# Interface swaps in a minibinder against a HIT domain-containing protein

The target is a HIT domain-containing protein: MNDLSACPFCDRIQRGEYDGLSGAVAHFEPLNPVTPGHRLFVPTVHVEHPNWGAVGNAMNHAELHASGQPWDFNLITSSGAAATQSVPHLHIHYVPRRPDDGLHLPWTGQKRGHHA

Starting minibinder: SREEAIRELERVYEEVKGRISERSASSIEYIIKSVEYVRNSKNKELRRSVAEGAEEVRRSVLAADGRNRELDEAIEALKEKLRS

All structures are computer models, and all effects on binding are predicted from them rather than measured.

## Helices 2 and 3 against target L21 to A24 and V45

The first trial swaps S to N at binder position 34, Y to D at 37, S to A at 49 and D to E at 65. In helix 2, S34 rests on target V45, and Y37 on target T44 and V45. In helix 3, S49 touches target L21 and hydrogen-bonds to the backbone of target G23 and A24, while D65 has no lasting contact. Bearing these swaps, the binder is predicted to bind far less strongly, so the starting design remains the incumbent. No reliable pose emerges. Losing the S49 hydroxyl is one possible cause.

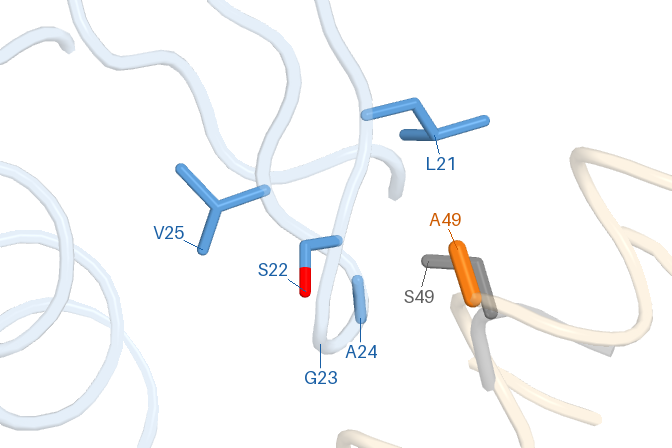
S to A at position 49 beside target L21, G23 and A24, with the old side chain gray, the new one orange and target residues blue. Only one of the repeated predictions is pictured each time, with dashes for its possible hydrogen bonds; some don't hold up in repeat predictions, and the text doesn't count them.

Trial 2 swaps K to L at position 33, Y to D at 37 and G to H at 53. Binder K33 grazes target V45, Y37 covers target T44 and V45, and binder G53 just reaches target G23. With these swaps, predicted binding appears essentially unaffected, and they are not kept. L33 still only grazes the target, and D37 retains target V45 alone. H53 meets target G23 and hydrogen-bonds to target N57, and binder N43 bonds to target Y18. Binder Y30, E52 and E56 lose hydrogen bonds, which may cancel those gains.

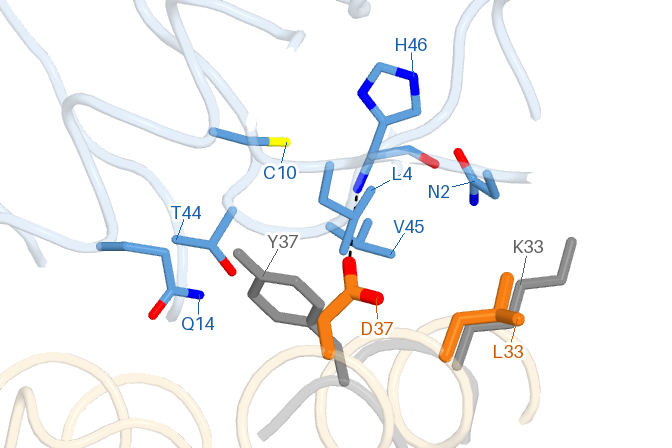
Y to D at position 37 and K to L at 33, near target T44 and V45.

Trial 3 swaps only S to G at position 49, the serine bonded to the backbone of target G23 and A24. The model predicts a weaker interface and cannot place the binder with confidence. Glycine lacks the hydroxyl and tends to loosen helices, and either could contribute.

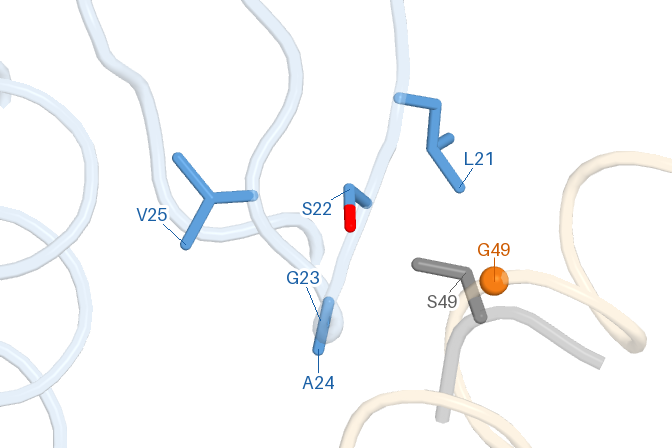
S to G at position 49, beside target L21, G23 and A24.

Trial 4 swaps Y to L at position 37, R to F at 39, L to V at 46 and S to W at 49. Y37 and L46 share target T44, L46 and S49 share target L21, and R39 has no regular partner. This binder is expected to bind far less strongly, and its pose is uncertain. Tryptophan may be too bulky so near the target backbone, though its effect is not isolated.

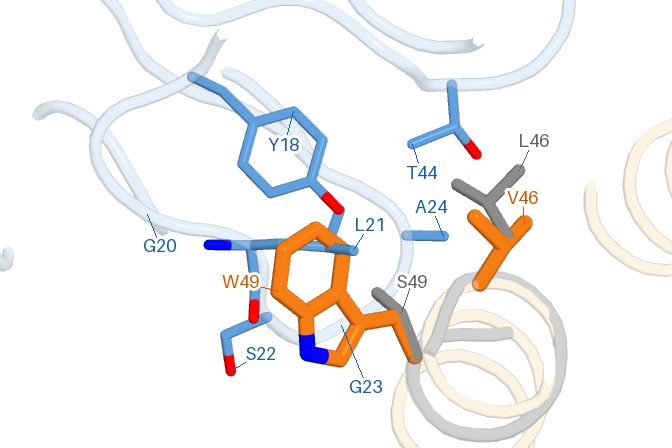
S to W at position 49 and L to V at 46, laid onto the incumbent's pose near target L21, A24 and T44.

Trial 5 swaps R to W at position 23, S to R at 27, S to M at 49 and E to D at 52. R23 lies on target W52, and S27 brushes target G53. S49 and E52 both bond to the backbone of target G23, and E52 also to target S22. In the presence of these swaps, computed binding appears greatly diminished, with no dependable pose. Methionine cannot replace the hydroxyl, and the shorter aspartate may miss its partners.

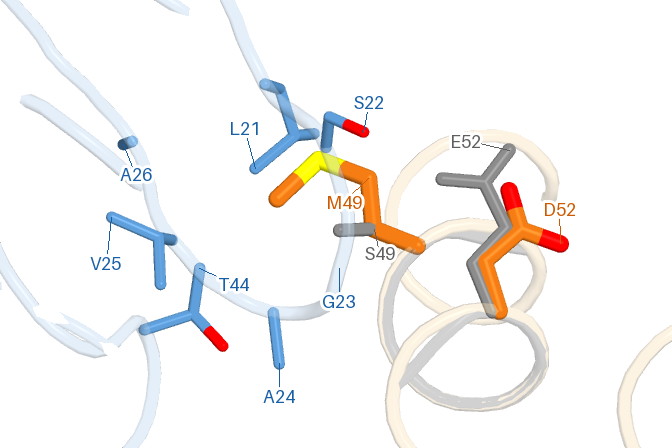
S to M at position 49 and E to D at 52, laid onto the incumbent's pose near target L21 to A24.

Trial 6 swaps R to P at position 23, S to H at 27 and S to W at 34. The old residues meet target W52, G53 (lightly) and V45, respectively. The model indicates a weaker interface and leaves its contacts unresolved. Proline may disturb helix 2, or the larger rings may crowd the target.

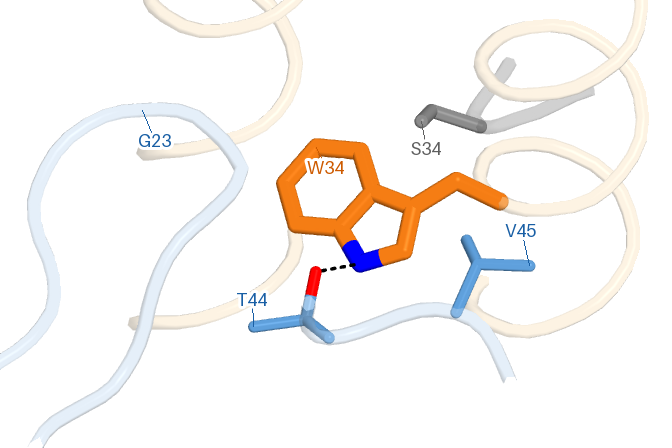
S to W at position 34, near target G23, T44 and V45.

Trial 7 swaps R to L at position 23, S to W at 34, S to N at 49 and G to N at 53. R23 and S34 touch target W52 and V45, respectively, while S49 bonds to target G23 and binder G53 skims it. Bearing these swaps, the binder is predicted to bind less strongly and finds no clear pose. Enlarging several small interface residues may hold the helices off the target.

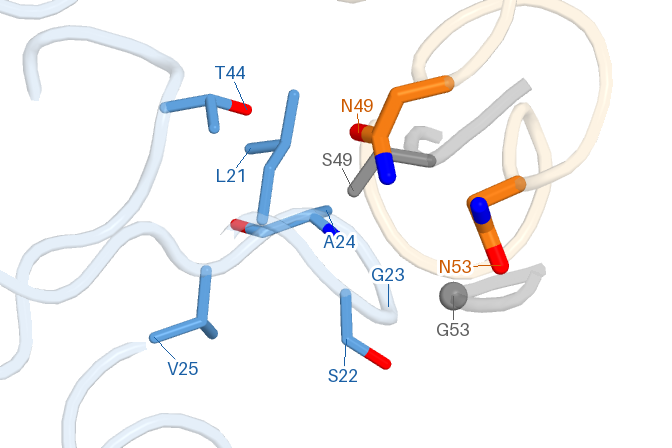
S to N at position 49 and G to N at 53, near target L21, G23 and A24.

## Around target T44, V45 and N57

Trial 8 swaps L to R at position 46, where leucine rests against target L21 and T44. In the presence of arginine, predicted binding appears sharply diminished, and no trustworthy pose results. A long, charged side chain probably suits this largely nonpolar contact poorly.

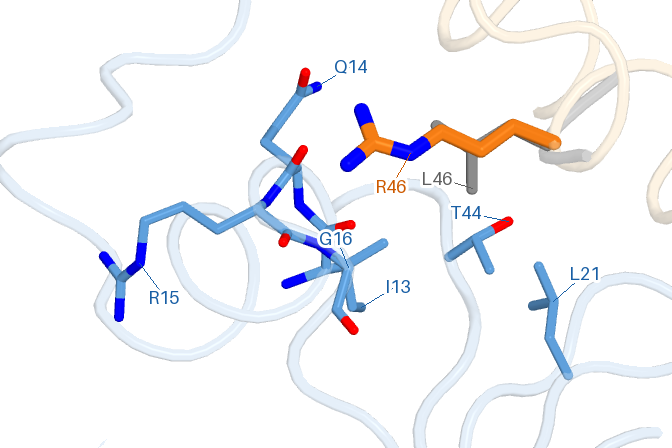
L to R at position 46, laid onto the incumbent's pose near target L21 and T44.

Trial 9 swaps only Y to D at position 37, whose ring lies on target T44 and V45. The model leaves the interface about as strong, and the incumbent stands. D37 keeps contact with target V45 alone, suggesting that the ring adds little.

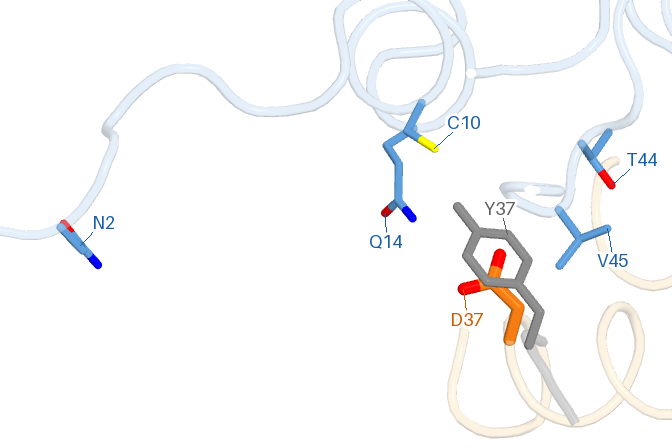
Y to D at position 37, near target Q14, T44 and V45.

Trial 10 swaps Y to F at position 30, Y to D at 37 and R to L at 59. Y30 sits among target P43, V45, G53, A54 and N57, hydrogen-bonding to that asparagine and the backbone of target A24. Y37 touches target T44 and V45, and R59 has no stable contact. This binder is predicted to bind more strongly and becomes the incumbent, with all three swaps.

F30 keeps the ring's neighbors and rests on target A24 without the hydrogen bonds. D37 touches target V45, and L59 stays clear. Binder S41 gains a bond to target Q14, and binder N43 to target I13 and Y18, while binder S26 and S49 lose some of theirs. Since the swap at 37 is neutral alone, the pocket may prefer a nonpolar ring, although an indirect effect of L59 remains possible.

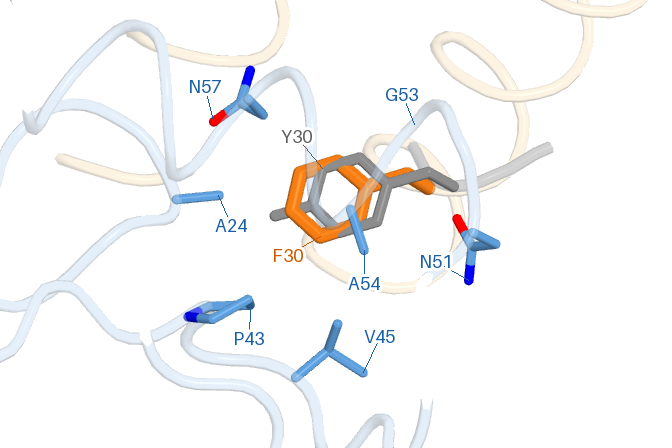
Y to F at position 30, among target A24, P43, V45, G53, A54 and N57.

## Around target A24 and the middle of helix 2

Trial 11 swaps S to N at position 49, V to R at 50 and E to Q at 56. In the incumbent, S49 contacts target L21 and G23, V50 touches target A24, and E56 lacks a steady partner. With these swaps, modelled binding appears greatly diminished, and the pose is unreliable. Larger residues at 49 and 50 may not fit against the target backbone.

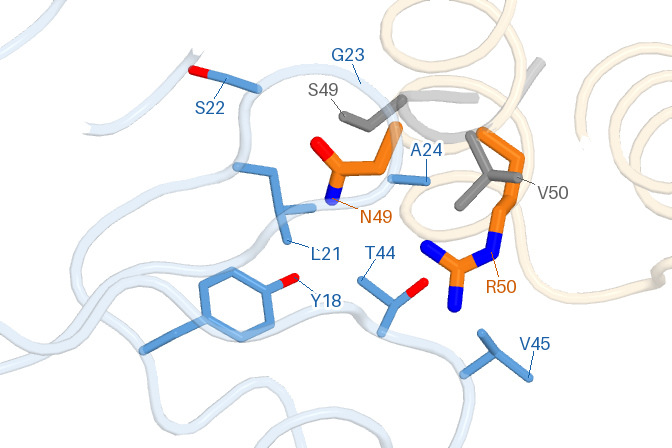
S to N at position 49 and V to R at 50, laid onto the incumbent's pose near target L21, G23 and A24.

Trial 12 swaps F to Y at position 30, K to V at 33 and V to L at 35. F30 fills the pocket by target A24 and N57, K33 skims target V45, and V35 makes no lasting contact. The model predicts a much weaker interface. Y30 and S49 regain bonds to target A24, and V33 still only skims target V45. Binder S34 and D37 lose their packing there, and binder S41 its bond to target Q14. No single swap can be blamed.

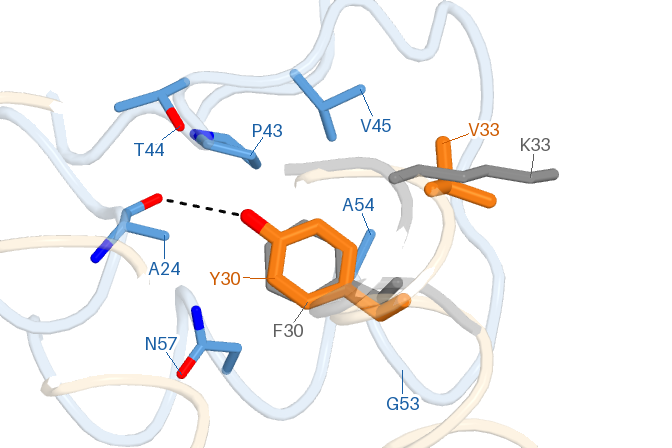
F to Y at position 30 and K to V at 33, near target A24, V45 and N57.

Trial 13 swaps only V to A at position 35, which has no steady target partner. Bearing alanine, the binder is predicted to bind far less strongly. A35 also stays off the target, but binder F30 and V50 lose contact with target A24, and hydrogen bonds shift elsewhere. Valine may help position the helices, which would also fit the result with leucine, but the contacts give no direct explanation.

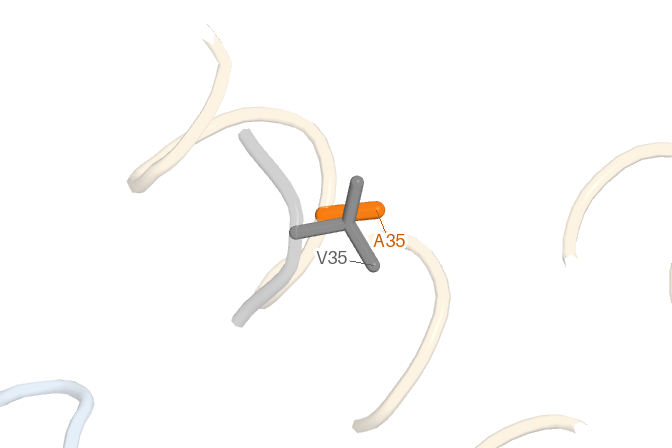
V to A at position 35, with no target residue close enough to draw.

## Helix 2 along target V45 and W52

Trial 14 swaps only K to L at position 33, where lysine grazes target V45. In the presence of leucine, predicted binding appears greatly enhanced, and this design becomes the incumbent. L33 settles against target V45, binder E22 reaches target W52, and the S49 backbone bonds to target G23 and A24, although binder S41 and N43 lose their bonds. Leucine probably offers nonpolar contact that charged lysine and shorter valine do not. The same swap brings no net gain in trial 2, so its value may depend on its neighbors.

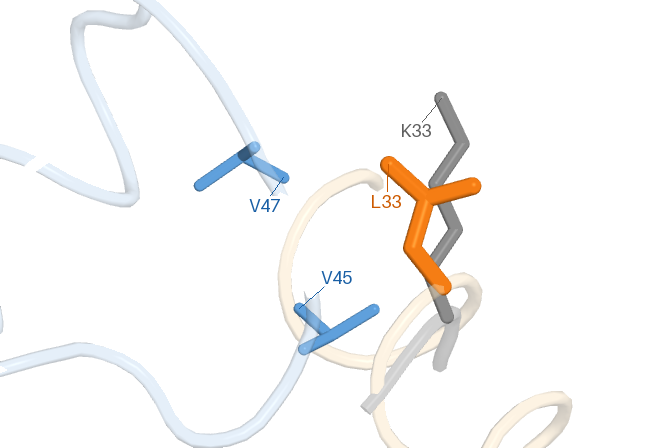
K to L at position 33, near target V45 and V47.

Trial 15 swaps E to M at position 22, where glutamate leans on target W52. The model leaves the interface about as strong, and the swap is not kept. M22 makes no lasting contact, while binder S26 gains a bond to the backbone of target W52. The glutamate contact seems dispensable.

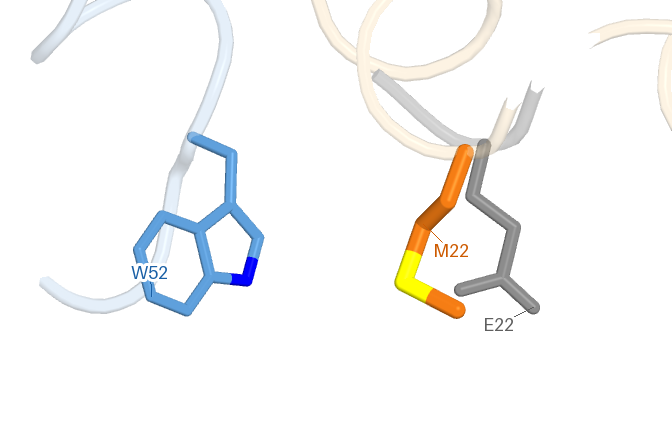
E to M at position 22, near target W52.

Trial 16 swaps S to L at position 26, I to L at 31, S to N at 34 and G to H at 53. S26 touches target W52 and bonds to the backbone of target G53, and I31 has no regular contact. S34 brushes target A24 and V45, and binder G53 brushes target G23 and A24. Bearing all four swaps, the binder is predicted to bind more strongly and becomes the incumbent.

L26 lies on target W52 without the hydrogen bond, N34 on target V45, and H53 on target G23 and A24, while L31 stays clear. Binder E22 leaves target W52, and F30 loses target A24 and P43. Fuller packing at the swapped positions may outweigh those losses, though no swap is isolated.

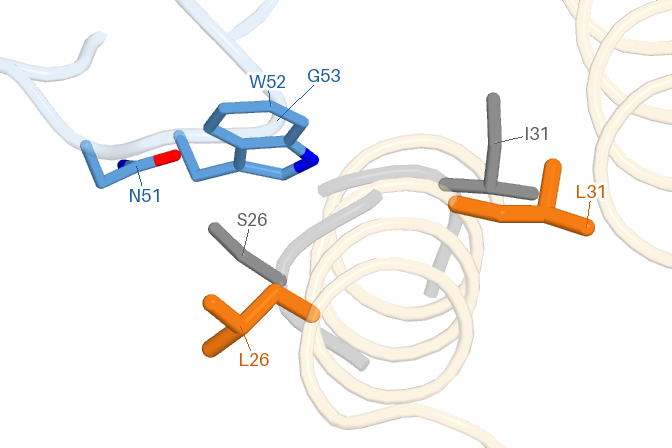
S to L at position 26 and I to L at 31, with target N51, W52 and G53.

## Helix 3 at target Y18

Trial 17 swaps E to F at position 45, where glutamate hydrogen-bonds to target Y18 and touches target L21. In the presence of phenylalanine, computed binding appears greatly diminished, with no convincing pose. The likely cost is the hydrogen bond, which the ring cannot replace.

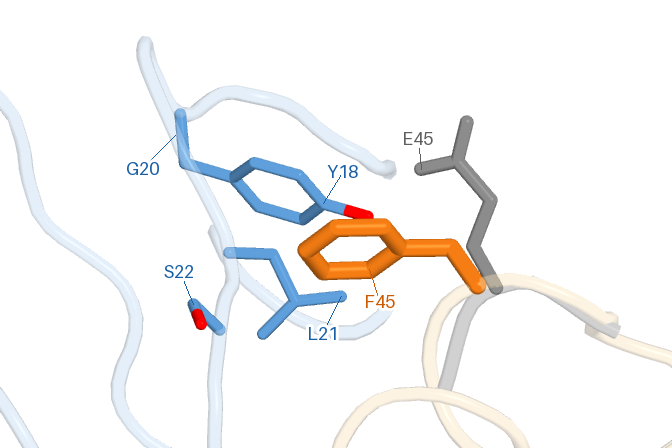
E to F at position 45, laid onto the incumbent's pose near target Y18 and L21.

## The whole interface

The best design combines the swaps of trials 10, 14 and 16, and is predicted, with a confident pose, to bind far more strongly than the start.

Its sequence: SREEAIRELERVYEEVKGRISERSALSIEFLILNVEDVRNSKNKELRRSVAEHAEEVRLSVLAADGRNRELDEAIEALKEKLRS

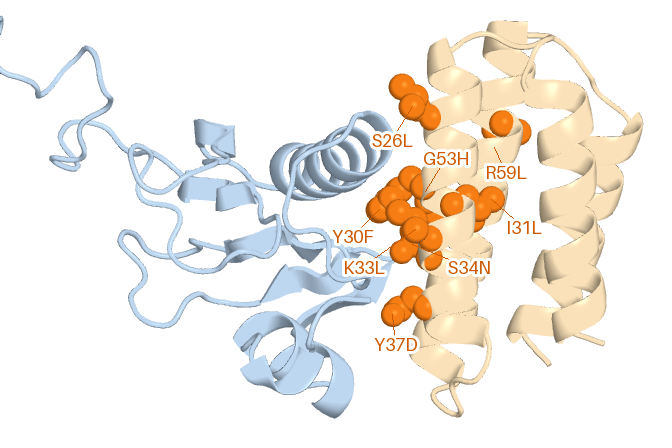
The final complex, with the target pale blue, the binder pale orange and side chains that differ from the start as orange spheres.

On helix 2, the predictions favor mostly nonpolar packing: phenylalanine at 30 among target V45, G53, A54 and N57, and leucine at 33. That leucine gives the only isolated gain, although its contact with target V45 is not a steady one in the final model. R23 and L26 cover target W52, and N34 and D37 meet target V45. L26, N34 and the helix 3 residue H53 are supported only as a group with L31, while positions 22 and 37 tolerate the single swaps tried.

On helix 3, the predictions favor glutamate at 45 for target Y18, leucine at 46 for target L21 and T44, and a small, hydrogen-bonding serine at 49 for the backbone of target G23 and A24. Binder R48, E52 and E56 add bonds to the target's L21 backbone, S22 and H61, respectively. The predictions argue against phenylalanine at 45, arginine at 46, and replacing either S49 or V35, even though that valine lies outside the interface.